# Reshaping a nanobody interface on an HTH HARE-type domain protein

The target was an HTH HARE-type domain-containing protein, possibly a single domain of a larger chain. The nanobody's site on it combined helical surfaces, rich in acidic and polar side chains, with a loop of basic, polar and small hydrophobic residues.

Target sequence: MTDIDNYLEIKRELLQAQLKIVYRHQRKTVPHGQKVKRTSNLTIVEDILQNSGQPLHISKIIQIAQKDYGVNLDRDSIVSALIKKINAGKTFIRVAPNTFALKINTEAVDEGGAL

Starting nanobody: QVQLQESGGGLVQAGGSLTLSCAVSGLTSSPIAMGWFRQAPGKEREFVAAITRSGLLIYYTDSVKGRFTISRDNAKNTVFLQMNSLKPEDTAVYYCAAALSFNPRRVPEPSSYDYWGQGTQVTVSS

Co-folded model of the target and the binder:
Amino acid sequence: MTDIDNYLEIKRELLQAQLKIVYRHQRKTVPHGQKVKRTSNLTIVEDILQNSGQPLHISKIIQIAQKDYGVNLDRDSIVSALIKKINAGKTFIRVAPNTFALKINTEAVDEGGAL
Amino acid sequence: QVQLQESGGGLVQAGGSLTLSCAVSGLTSSPIAMGWFRQAPGKEREFVAAITRSGLLIYYTDSVKGRFTISRDNAKNTVFLQMNSLKPEDTAVYYCAAALSFNPRRVPEPSSYDYWGQGTQVTVSS
Repeated sequence: MTDIDNYLEIKRELLQAQLKIVYRHQRKTVPHGQKVKRTSNLTIVEDILQNSGQPLHISKIIQIAQKDYGVNLDRDSIVSALIKKINAGKTFIRVAPNTFALKINTEAVDEGGAL
Repeated sequence: QVQLQESGGGLVQAGGSLTLSCAVSGLTSSPIAMGWFRQAPGKEREFVAAITRSGLLIYYTDSVKGRFTISRDNAKNTVFLQMNSLKPEDTAVYYCAAALSFNPRRVPEPSSYDYWGQGTQVTVSS
């Protein structure tokens, strides 16, 4: 009983992995896919900060981008882009050195009883 | 063991509405993204919609924009597709998909998704 259940679970996982490989190769041989709106690196950072609900250090943002989104963010490039948005008063704020949040996130907690 | 279970398919007249849902079980945390694909007979499986765990990033194929709405309930690991103003061209098997790692530049690509449901039939009559 347990051995049969274990076999079926392993089989299911293998089939799903094989299906993923097949789809990857379809992309290589027939690169035509449906079009959707492009997502910038800054939009990925926005999604990361929204999901965390609190400020994150840039090192953590880069780690999450790699782990969860498969995207390698160049630190200098992404910090420069964040600073540009912050100086324009848009989307992000800097709450500490190399530590960023969404403007909405900072209203929640990190002011620590100030005012 | 990870399972995706679609429900809510059926037969509906053109101009009608359906809501599809998909529950994910066997995962310890919410998928980074969930989405819907569809496949009509004799055609390739095509992307319909996707949503990230935060709900901030939402994607639709052009043919469904304004008619379909994707949403999710992370507490229940469930994704929904509200389909309004249905057309005969929407007739297909609809597949739920989930991604543990999700590249936003490859949203419509089936290879971006790690787990798939068995599909639910949607038939839109004239």

Every structure here was computed, and every change in binding reflects how a structure prediction model rated the interface, not a measurement. Residues are numbered sequentially along each chain, without an antibody numbering scheme. Each mutant was built on and compared with the parent, meaning the best design up to that point.

## CDR2 and CDR3 along the helix bearing target D47

S54F changed a CDR2 serine that hydrogen-bonded to target D47 and lay against target Q50 and N51. The mutant scored far below the parent, and the model could not place it on the target with confidence. Phenylalanine has no hydroxyl to offer a carboxylate, and its ring was probably too large for a space that suited serine.

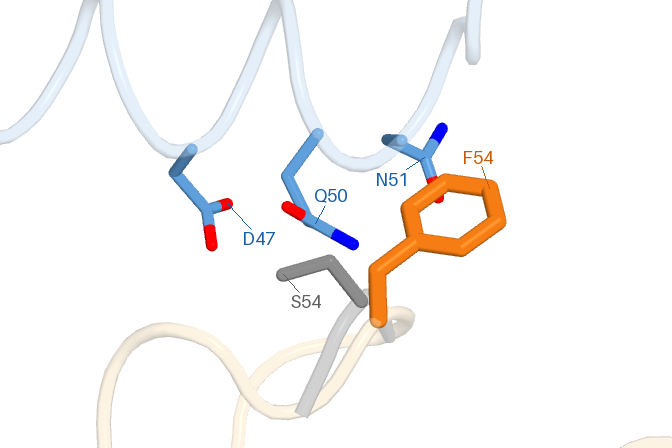
S54F overlaid on the parent's pose, with the old side chain in gray, the new one in orange and target D47, Q50 and N51 in blue. In every panel, a dashed line is a polar contact in that particular model; the discussion ignores those that don't recur across predictions.

In CDR3, R105M replaced an arginine that formed a hydrogen bond with target N41. This mutant underperformed in silico. Methionine made no consistent contact with the target. It is long and flexible like arginine but lacks the hydrogen-bond donors, which suggested that the polar tip was the useful part of this side chain.

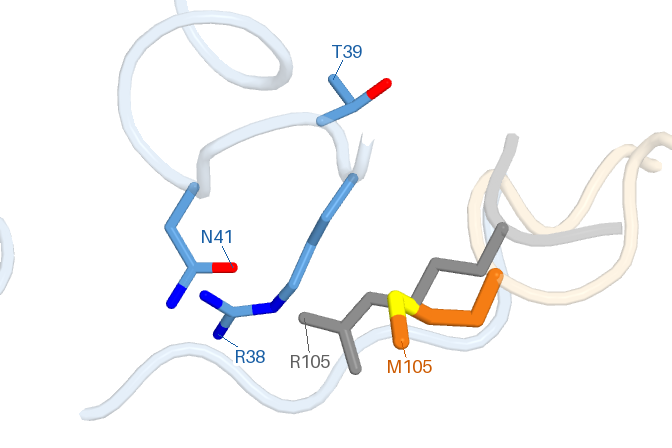
R105M beside target R38, T39 and N41.

L57N exchanged a CDR2 leucine that rested on target T43 and D47. The design fell far below the parent in the ranking, and no reliable binding pose emerged. Asparagine is not much smaller than leucine, but its amide is costly to remove from water. A nonpolar cover over this stretch of helix may therefore have mattered, even though the target residues beneath it were polar.

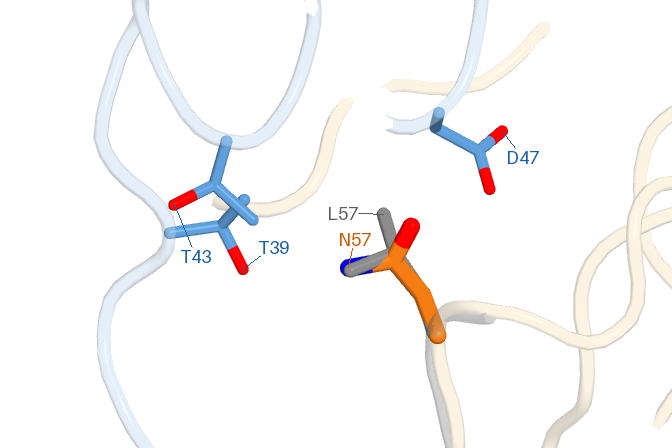
L57N superimposed on the parent's pose, with target T39, T43 and D47.

## The edges of the interface

At the end of CDR3, Y115F removed the hydroxyl from a tyrosine that only grazed target Q16. The mutant scored about level with the parent and was not kept. Phenylalanine brushed Q16 just as lightly, while a backbone hydrogen bond appeared elsewhere, between binder V2 and target R12. The hydroxyl apparently contributed little at so peripheral a position.

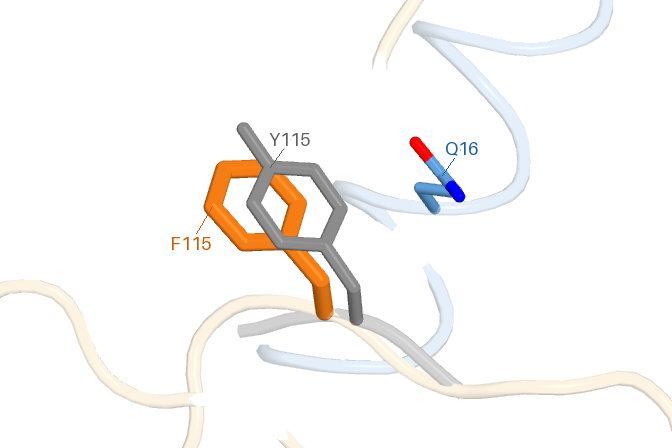
Y115F next to target Q16.

L56W enlarged a CDR2 side chain that sat against target E46, D47 and Q50. In silico it performed much like the parent, so leucine stayed. Tryptophan retained those neighbors, added a hydrogen bond to target E46 and reached target I104. Meanwhile, binder Y59 lost contact with target V36, and binder R105 moved against the similarly charged target R38. Gains and losses may have cancelled: extra contacts at the mutated position need not improve the interface as a whole.

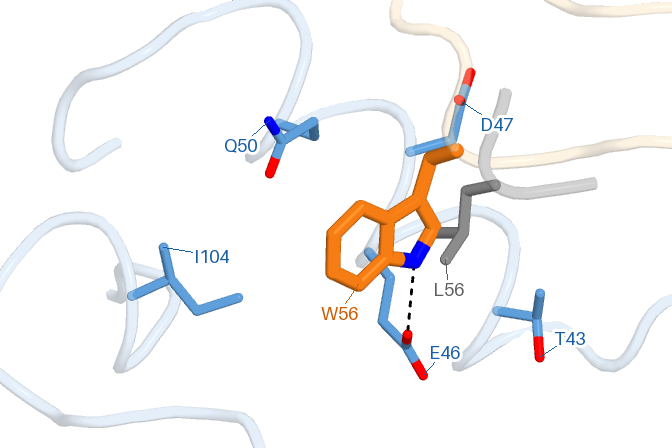
L56W among target T43, E46, D47, Q50 and I104.

## Around target D68, Y69 and T39

The CDR3 mutation S101K replaced a serine that hydrogen-bonded to the backbone of target D68. It outperformed the parent in silico and was carried forward. Lysine gave up that bond and lay against D68 instead, while binder R105 drew near target R38. A positive charge beside an acidic residue plausibly helped, although the model showed no salt bridge, and the longer side chain's packing could also have contributed.

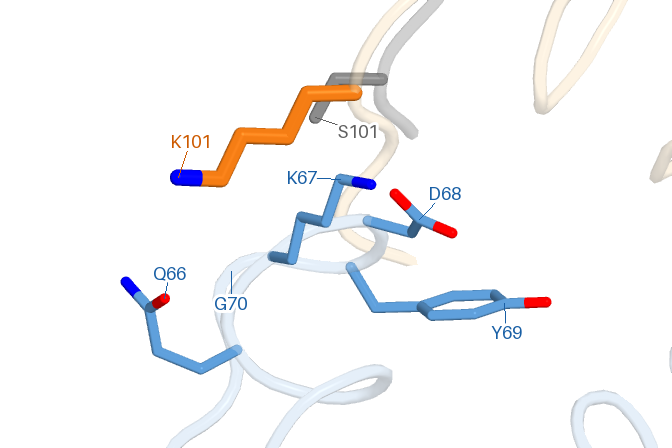
S101K with target Q66, K67, D68, Y69 and G70.

Y59W swapped one aromatic residue for another in CDR2, where tyrosine touched target V36 and hydrogen-bonded to target T39. The mutant scored above the parent and took its place. Tryptophan preserved both interactions. Elsewhere, binder P104 gained a backbone hydrogen bond to target T39, and binder Q3 and D114 settled against target R12 and K20, respectively. The broader ring may have seated the nanobody better while still supplying a donor, but the local contacts alone did not explain the gain.

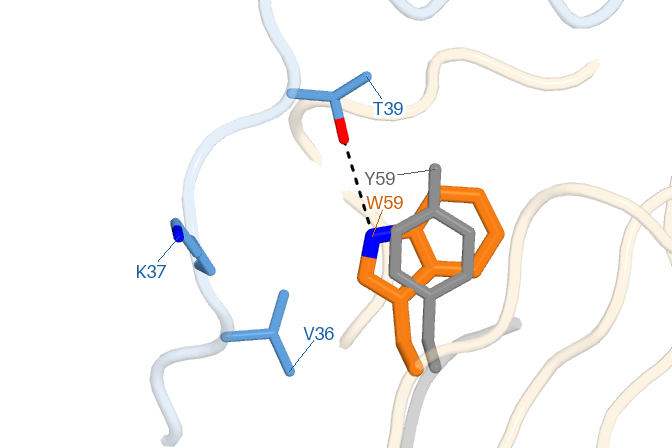
Y59W near target V36, K37 and T39.

P104S altered a CDR3 proline that nestled among target T39, I44 and Y69 and made a backbone hydrogen bond to T39. It underperformed the parent by a wide margin in silico. Serine formed hydrogen bonds to the backbone of target Y69, but the proline's packing vanished. Other contacts went too, including a salt bridge between binder R53 and target D68 and the contact of binder V107 with target V36. The new polar bonds apparently could not replace a ring that both covered a partly hydrophobic patch and restrained the loop.

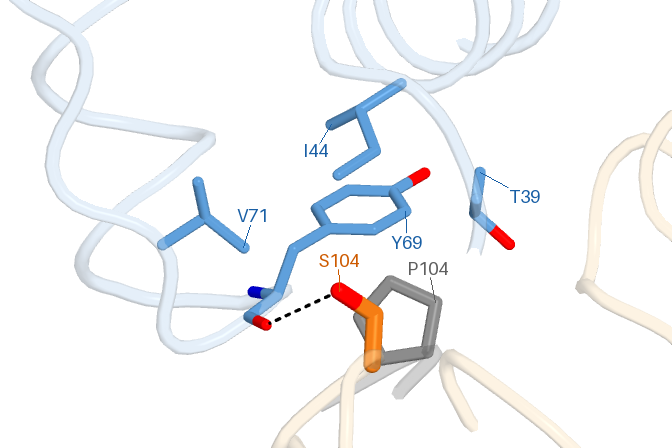
P104S amid target T39, I44, Y69 and V71.

In CDR1, I32L shifted the branch point of a side chain that leaned on target D68 and Y69. This mutant ranked above the parent, and the mutation joined S101K and Y59W. Leucine touched the same residues. Binder S54 gained a backbone hydrogen bond to target N51, whereas binder R53 lost its hydrogen bond to N51 and its salt bridge to D68, and binder Q1 left target E9. These exchanges gave no clear explanation, though leucine's shape may have let the neighboring loops settle more comfortably.

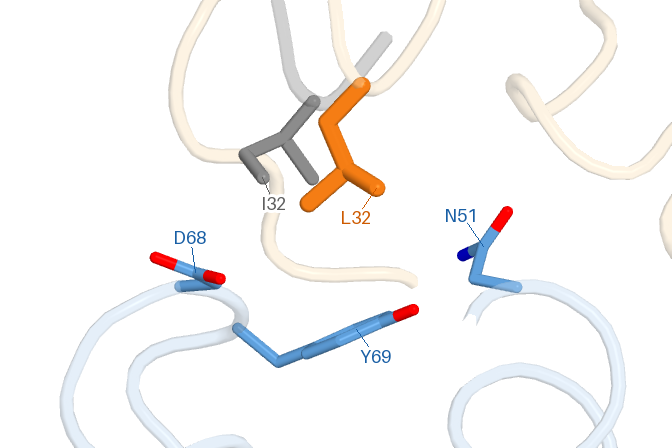
I32L alongside target N51, D68 and Y69.

## CDR2 at target D47

T52R put arginine in place of a CDR2 threonine that pressed against target D47 and hydrogen-bonded to it. The mutant came out far below the parent, with no trustworthy model of the complex. Arginine can pair well with aspartate, but it needs room to do so. Threonine already reached D47, so the much longer side chain probably crowded the site and disrupted a close-range hydrogen bond.

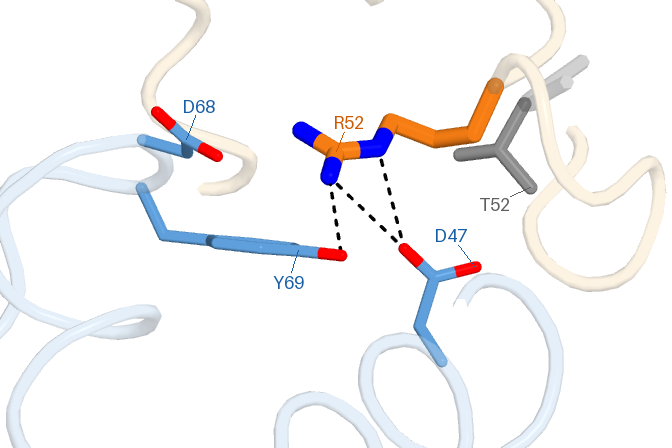
T52R with target D47, D68 and Y69.

## The target loop from Q34 to V36

P108L changed a CDR3 proline lying against target Q34 and V36. The mutant outscored the parent and became the new one. Leucine kept both contacts and extended to target K35, although binder F47 no longer touched V36. Its greater reach likely let it cover more of the loop, including the nonpolar portions of the glutamine and lysine. Proline's rigidity seemed dispensable at this position.

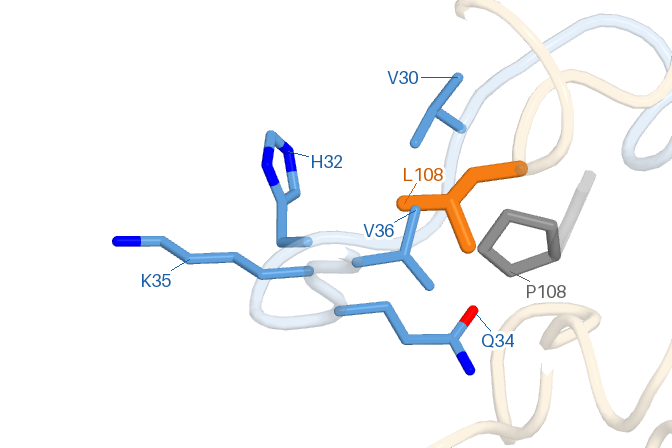
P108L beside target V30, H32, Q34, K35 and V36.

L108N then substituted that leucine, which spanned target Q34, K35 and V36. It scored below the parent, and leucine was retained. Asparagine touched only V36. Binder W59 also lost its contact with V36, and binder T61 lost its hydrogen bond to Q34. Together, the substitutions at this position suggested that a sizeable nonpolar side chain helped hold the target loop against the nanobody.

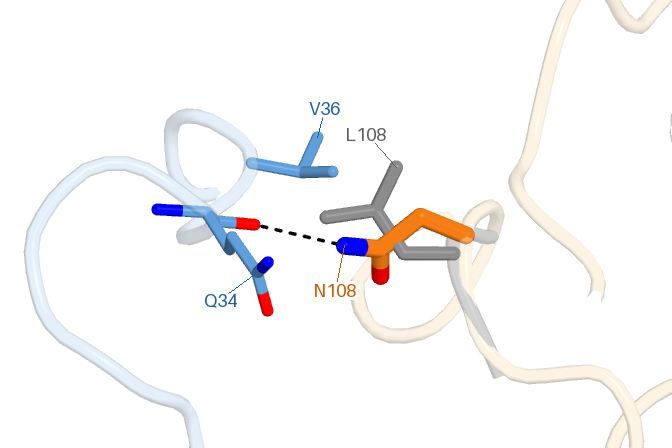
L108N with target Q34 and V36, the parent overlaid on the mutant's pose.

## Along the CDR3 loop

R105S shortened an arginine that by now hydrogen-bonded to target N41 and the backbone of target T39, while resting against the positively charged target R38. In silico, the mutant underperformed. Serine had no lasting contact with the target, although binder F47 regained target V36 and binder W59 recovered a hydrogen bond to T39 that had lapsed. Since methionine had also scored lower, the position seemed to need both reach and donors, enough to outweigh any repulsion from R38.

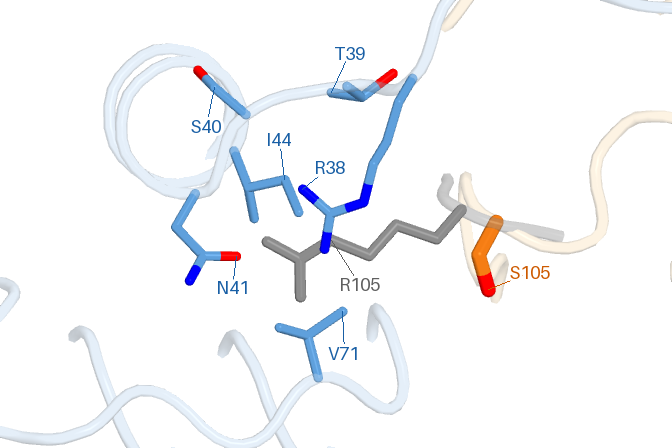
R105S among target R38, T39, S40, N41, I44 and V71.

P104G removed the proline ring seated against target T39, I44 and Y69. The result was far below the parent, and the model found no dependable pose. Glycine offers no side chain for packing and allows the backbone much more freedom. This agreed with the serine result, though neither mutant separated the value of proline's surface from that of its stiffness.

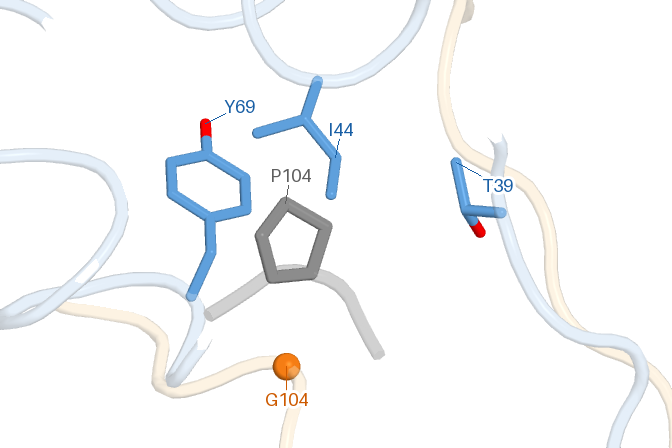
P104G facing target T39, I44 and Y69.

E109D trimmed a glutamate that touched target V30 in the parent, having formed a salt bridge with target R27 in the starting design. The model rated mutant and parent about equally, and glutamate stayed. Aspartate made no persistent contact with the target, which suggested that the V30 contact added little.

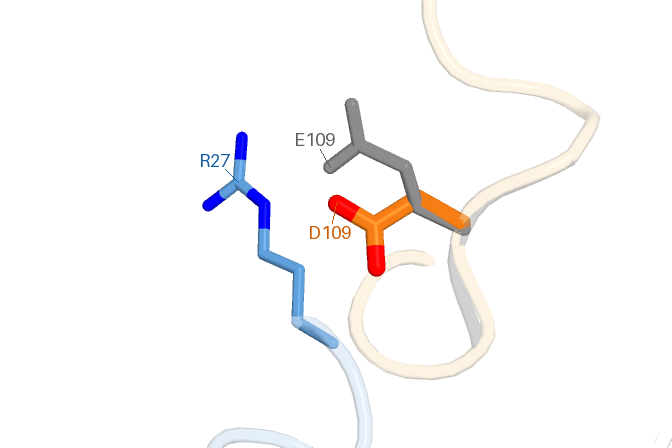
E109D near target R27, with the parent superimposed on the mutant's pose.

F102I replaced a phenylalanine whose backbone hydrogen-bonded to the backbone of target D68. The mutant scored below the parent and was set aside. That bond survived, but the pose shifted, and binder R105 lost its contacts with target R38 and N41. Contacts gained by binder F47 with target V36, and by binder L57 and W59 with target T39, did not compensate. Phenylalanine may have supported the shape of CDR3 in a way that the smaller, beta-branched isoleucine could not.

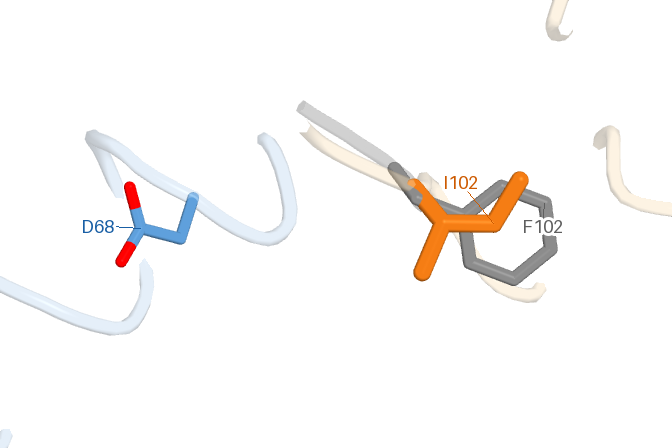
F102I next to target D68.

## The whole interface

The best design carried I32L/Y59W/S101K/P108L. It scored far above the starting nanobody, and its interface was predicted with confidence.

Final nanobody: QVQLQESGGGLVQAGGSLTLSCAVSGLTSSPLAMGWFRQAPGKEREFVAAITRSGLLIWYTDSVKGRFTISRDNAKNTVFLQMNSLKPEDTAVYYCAAALKFNPRRVLEPSSYDYWGQGTQVTVSS

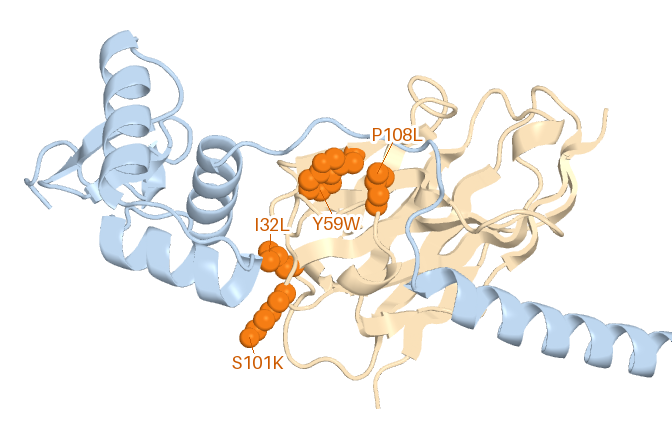
The final complex, with the target in pale blue, the nanobody in pale orange and the side chains changed by I32L/Y59W/S101K/P108L as orange spheres.

On the helix bearing target D47, the predictions favored small hydroxyl-bearing residues at binder positions 52 and 54, with a nonpolar leucine at 57. In CDR3 they favored proline at 104 against target T39, I44 and Y69, a long hydrogen-bond donor at 105 reaching target N41, and phenylalanine at 102, probably for loop shape.

Around that core, predicted binding improved with leucine at binder position 32 and lysine at 101, both beside target D68, and with tryptophan at 59 and leucine at 108, both on the loop containing target V36. Binder positions 56, 109 and 115 tolerated the substitutions tried without benefiting.

The predictions argued against bulky residues at binder positions 52 and 54, asparagine in place of leucine at 57 or 108, beta-branched isoleucine at 102, and the loss of either the proline ring at 104 or the arginine's polar tip at 105.